Biochemist: Which surface does this nanobody cover on TusB, a sulfurtransferase complex subunit from Gammaproteobacteria?

The target is MDNATLHLVQQSASASSALRDCLASCQPADPIVLMHDAVYAALYKPADNEFYALRPDLEERGLLDRIDKAIHVIDYPDLVALSDRYRHNLSWF

The starting binder is QVQLQESGGGLVQPGGSLRLSCAASGSTISRNIVGWYRQVPGKERELVATIFPDGFTNFADSARGRFTISRGNAKNTVYLQMNNLKPEDTAVYYCWSYDEDSGEPGTWGQGTQVTVSS

This is the structural model for those sequences.
Amino acid sequence: MDNATLHLVQQSASASSALRDCLASCQPADPIVLMHDAVYAALYKPADNEFYALRPDLEERGLLDRIDKAIHVIDYPDLVALSDRYRHNLSWF
Amino acid sequence: QVQLQESGGGLVQPGGSLRLSCAASGSTISRNIVGWYRQVPGKERELVATIFPDGFTNFADSARGRFTISRGNAKNTVYLQMNNLKPEDTAVYYCWSYDEDSGEPGTWGQGTQVTVSS
Repeated sequence: MDNATLHLVQQSASASSALRDCLASCQPADPIVLMHDAVYAALYKPADNEFYALRPDLEERGLLDRIDKAIHVIDYPDLVALSDRYRHNLSWF
Repeated sequence: QVQLQESGGGLVQPGGSLRLSCAASGSTISRNIVGWYRQVPGKERELVATIFPDGFTNFADSARGRFTISRGNAKNTVYLQMNNLKPEDTAVYYCWSYDEDSGEPGTWGQGTQVTVSS
């Protein structure tokens, strides 16, 4: 069980403060998962944290071949495994 | 469509400072997410700093405390002030701008070389 916090970001930067609030609150060791419109942040990877982006959300938006190479592309089973690995999970809307 | 022009690179001694500019034309970038990235030959491009439309900034660990990023909205320009430069900062620095509301891909500048050497 990892004691870092898994952050789930679900809104784009233009739609809400979710991404910015997450970045202001997270620790360097905290992984960040991009979901829904938040996957647009995968184009530029806004922090040094480990970033994950959901493949279905990337594909729906035509982004899969344009994301930063350091972004880990995951599917829903991988997201479940991540959420089980980390003791703390926070969602940002 | 926006075009980006980086400037301010050059040769500087360790401990020196440089100020990079990313001047935009064709469209305003005041509502865009703007980032500075750098690339050493043979390595992947890496984040240096990001500035959001509301002024929130974020930095890579390698830049934190030494670099600052700011907007000059009257000049449609974003700046990267780099202080206490080290040989490890030697790279081509690129500006990237993204209008999330447009649905269009972001735009890269052509890059400016920064060389830190004695």

Structural biologist: It covers two helical stretches, around target L19 to A24 and L43 to Y44, plus neighboring loops. Numbering is sequential along each chain, not an antibody scheme. All the structures and binding effects here are computed, not measured.

Biochemist: Take I33T, in CDR1, where the isoleucine rests against target Y44.

Structural biologist: It ranks far lower than the starting design, and the mutant has no reliable placement. Threonine is smaller and more polar, so it probably covers that ring less well.

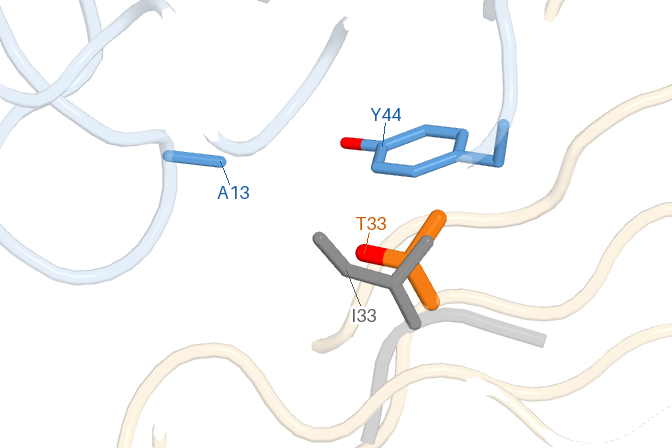
I33T near target A13 and Y44, with the old side chain gray, the new one orange and target residues blue. These views use one predicted model apiece and draw its polar contacts as dashes; a bond that most other predictions lack is treated as absent in the text.

Biochemist: In CDR2, F56 lies against target R20, L23 and A24. What about F56I?

Structural biologist: It is predicted to weaken binding sharply, leaving the docking uncertain. Isoleucine is hydrophobic too, so the ring's breadth and flatness may be what matters.

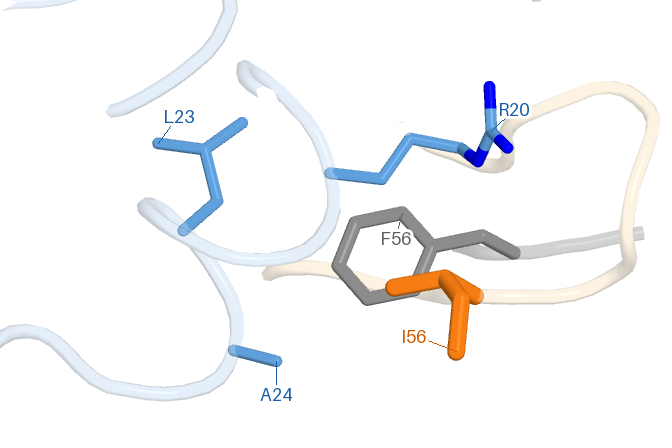
F56I beside target R20, L23 and A24.

Biochemist: And N58D? That CDR2 asparagine hydrogen-bonds to the backbone of target P46.

Structural biologist: The mutant ranks much lower, with no dependable complex. Asparagine can donate a hydrogen bond to a backbone carbonyl and aspartate normally cannot, a plausible cause.

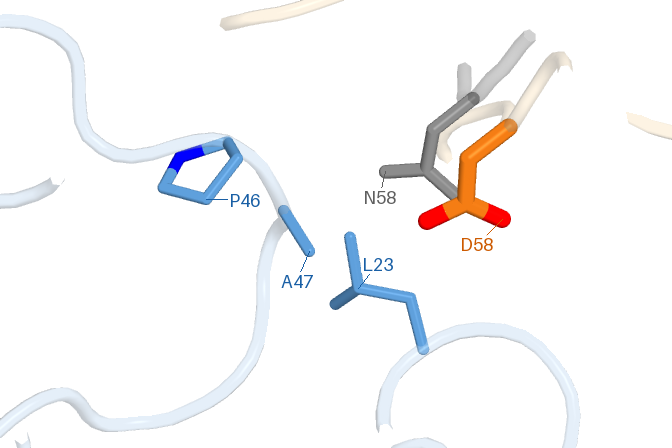
N58D near target L23, P46 and A47.

Biochemist: In CDR3, Y98 leans on target L43 and Y44. How does Y98Q fare?

Structural biologist: It is predicted to be deleterious, and the binder's position becomes unclear. Glutamine presumably cannot replace a broad ring against these largely nonpolar side chains.

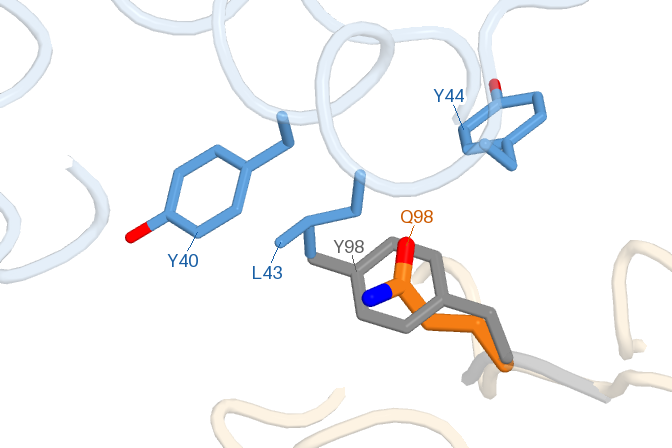
Y98Q laid onto the earlier design's pose, near target Y40, L43 and Y44.

Biochemist: D54, in CDR2, touches target R20 and forms a salt bridge with it. What does D54Q do?

Structural biologist: It is predicted to impair binding severely. No trustworthy arrangement emerges, but a neutral, longer side chain would give up the charge pairing.

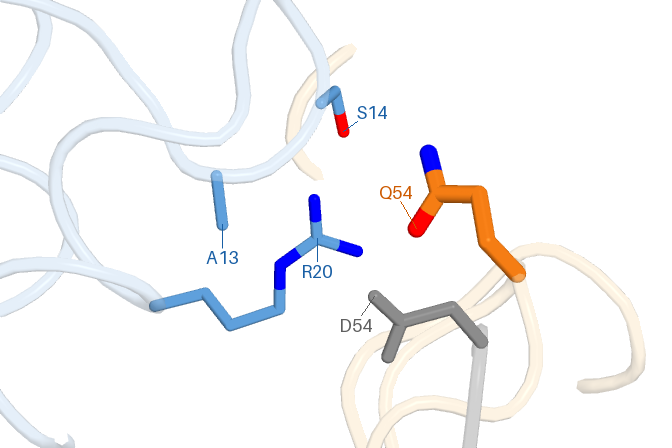
D54Q near target A13, S14 and R20.

Biochemist: What if F56S replaces the ring lying over target R20, L23 and A24?

Structural biologist: That ranks far lower, without a settled binding mode. Serine would likely leave most of the patch uncovered.

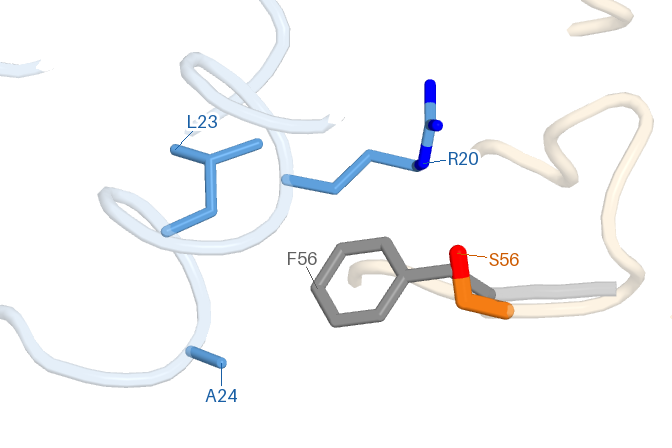
F56S overlaid on the earlier design's pose, with target R20, L23 and A24.

Biochemist: Consider I33R with F52Y. I33 meets target Y44, while F52, in CDR2, nestles among target A13, L19, R20 and L23.

Structural biologist: The pair is predicted to be strongly deleterious, and its placement is unresolved. Both mutations put polar groups in mostly nonpolar surroundings, but their effects cannot be separated.

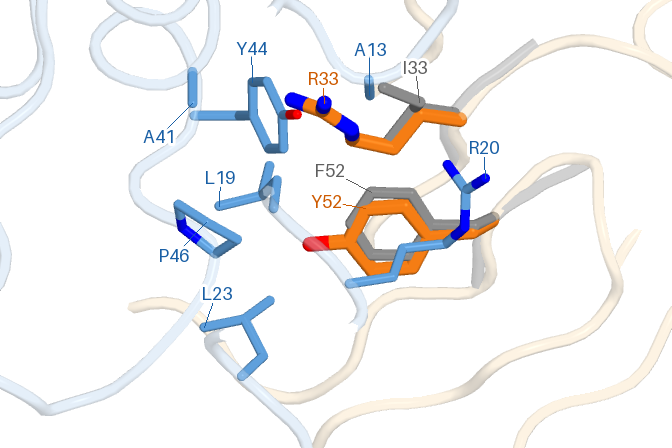
I33R and F52Y laid onto the earlier design's pose, near target A13, L19, R20, L23 and Y44.

Biochemist: How about N32D with P105F? N32, in CDR1, has no persistent target contact, and P105, in CDR3, only grazes target R66.

Structural biologist: This mutant ranks higher and becomes the incumbent, the design to beat and build on. D32 still makes no lasting contact, whereas F105 lies against target L43, L63 and R66. The added hydrophobic contact is a likely explanation, though neither mutation is tested alone.

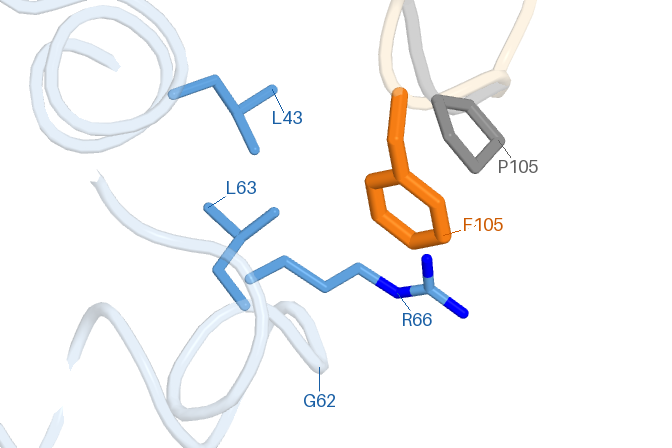
P105F beside target L43, L63 and R66.

Biochemist: On that background, what does F52E do at the patch formed by target A13, L19, R20 and L23?

Structural biologist: It is predicted to weaken binding greatly, and no clear docking results. Even with R20 nearby, burying a carboxylate beside leucines is probably costly.

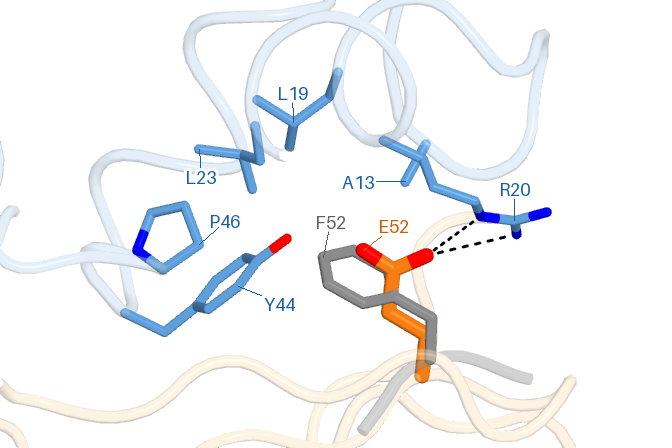
F52E near target A13, L19, R20 and L23.

Biochemist: And E104D, where the CDR3 glutamate has no consistent contact with the target?

Structural biologist: It is predicted to be beneficial and joins the incumbent. D104 has no stable contact either. Elsewhere, the binder's framework Y37 regains the packing against target Y44 that it had at the start, but the contacts don't show how the mutation helps.

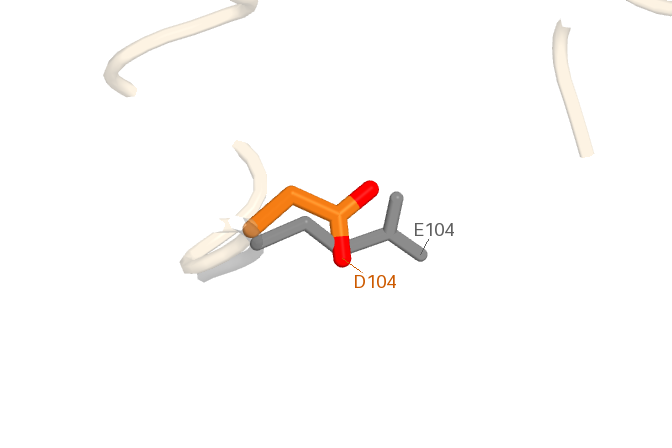
E104D, with no target residue close enough to be drawn.

Biochemist: What about Y98Q in this incumbent, again replacing the ring against target L43 and Y44?

Structural biologist: It ranks far lower, and its position is again uncertain. The mutations acquired meanwhile apparently do not make that ring dispensable.

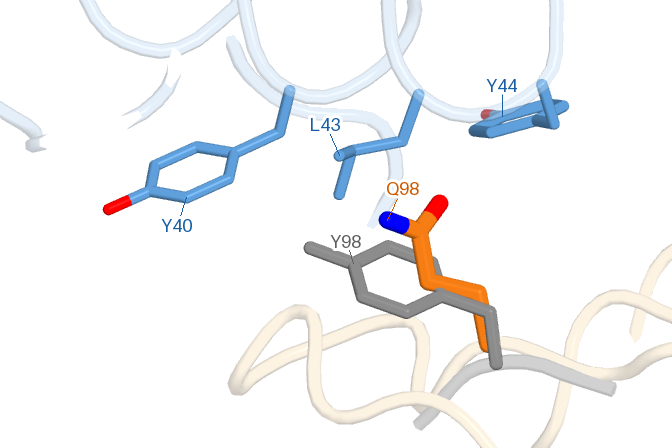
Y98Q superposed on the earlier design's pose, near target Y40, L43 and Y44.

Biochemist: Take I33F with N58Q, changing the binder's contact with target Y44 and its hydrogen bond to the target P46 backbone.

Structural biologist: Together they are predicted to impair binding substantially. F33 touches target A13 and Y44, while Q58 switches to target L23, resting on it and hydrogen-bonding to its backbone. Binder Y37 loses its packing on Y44, binder E100 its packing on A13, and binder D101 its hydrogen bond to target S14. The larger residues may disturb the surrounding fit, though neither can be singled out.

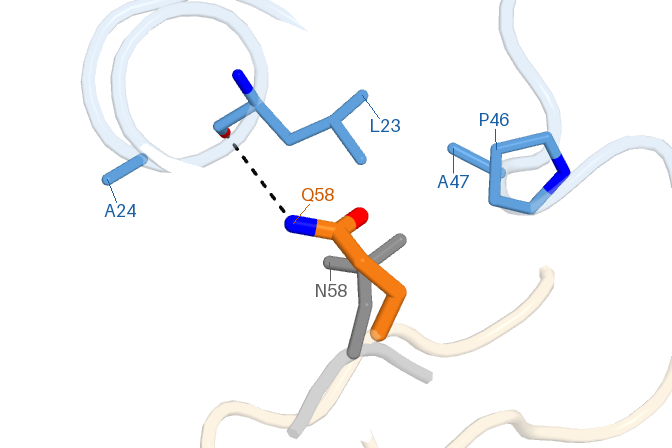
N58Q near target L23, A24, P46 and A47.

Biochemist: How does F56N compare, with an amide replacing the ring on target R20, L23 and A24?

Structural biologist: It ranks lower than the incumbent. The binder docks differently, with N56 merely brushing target R66. As with isoleucine and serine, losing the ring seems to remove an anchor for the original orientation.

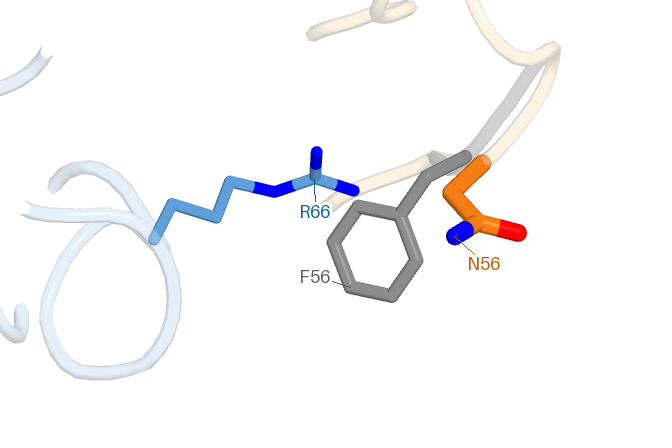
F56N near target R66, with the old binder laid onto the new pose.

Biochemist: T50, in CDR2, makes only glancing contact with target P46. What happens with T50I?

Structural biologist: It is predicted to strengthen binding greatly, giving a new incumbent. I50 sits against target Y44 and P46, although binder E100 loses its packing on target A13. Isoleucine keeps threonine's branching but swaps the hydroxyl for more hydrocarbon, probably filling the space beside those rings.

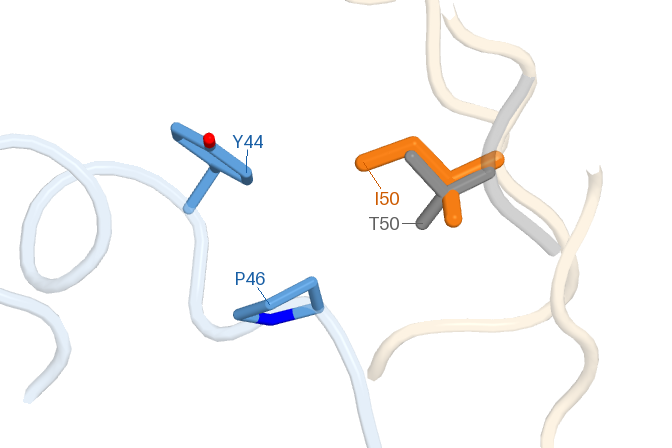
T50I beside target Y44 and P46.

Biochemist: And D54E with F105Y? D54 pairs with target R20, and F105 contacts target L43, L63 and R66.

Structural biologist: The mutant ranks much lower and cannot be placed reliably. The longer acid might misalign the salt bridge, or the hydroxyl might suit the leucines poorly. Either or both could be responsible.

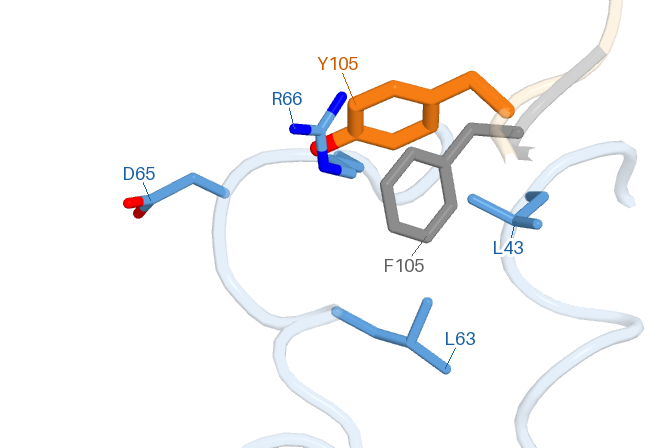
F105Y laid onto the earlier design's pose, near target L43, L63 and R66.

Biochemist: In the incumbent, F52 touches target A13, L19, R20, L23 and also Y44. What about F52L?

Structural biologist: It is predicted to be highly deleterious, with the docking left in doubt. Taken with F52E, this suggests the site needs the ring's size and shape as well as its nonpolar character.

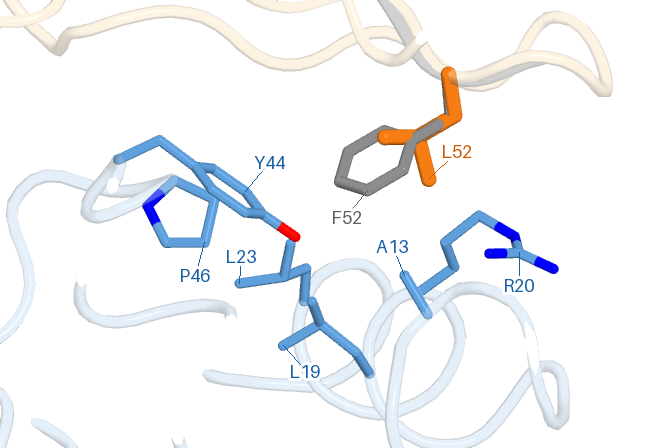
F52L overlaid on the earlier design's pose, near target A13, L19, R20, L23 and Y44.

Biochemist: Which design comes out best overall?

Structural biologist: The one carrying N32D, T50I, E104D and P105F. It ranks far higher than the start, and its interface is predicted with confidence.

Its sequence is QVQLQESGGGLVQPGGSLRLSCAASGSTISRDIVGWYRQVPGKERELVAIIFPDGFTNFADSARGRFTISRGNAKNTVYLQMNNLKPEDTAVYYCWSYDEDSGDFGTWGQGTQVTVSS

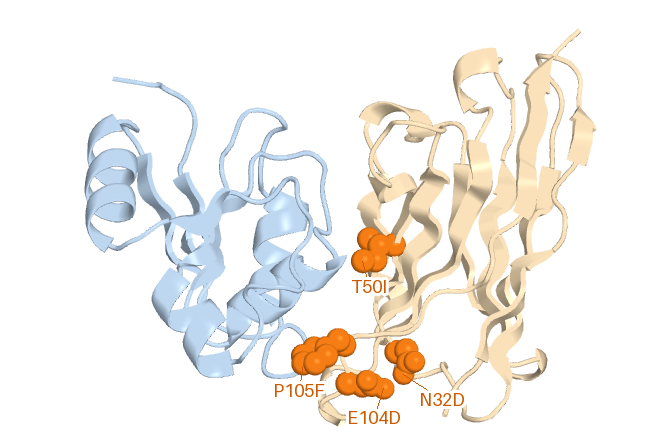
The final complex, with the target pale blue, the binder pale orange and side chains that differ from the start as orange spheres.

Biochemist: So what does this target want from a binder?

Structural biologist: The predictions favor close nonpolar cover of target L43, Y44 and P46, with isoleucines at binder positions 33 and 50 and an aromatic tyrosine at 98. They favor phenylalanines at 52 and 56 against the helix bearing target R20 and L23. Binder F105 extends the cover toward target L63 and R66, though its benefit is never isolated.

The favored polar partners are binder D54 for target R20 and binder N58 for the target P46 backbone. Binder D104 is preferred for reasons that remain unclear. Binder Y37 and W96 on target Y44, and binder E100 and D101 at the loop around target S14, persist in the final interface but are never varied.

The predictions argue against replacing the rings at 52, 56 or 98 with smaller or polar side chains, making 33 polar, neutralizing 54 or charging 58. Even conservative swaps at these contacts deserve caution, since the gains all come from positions that initially touch the target little or not at all.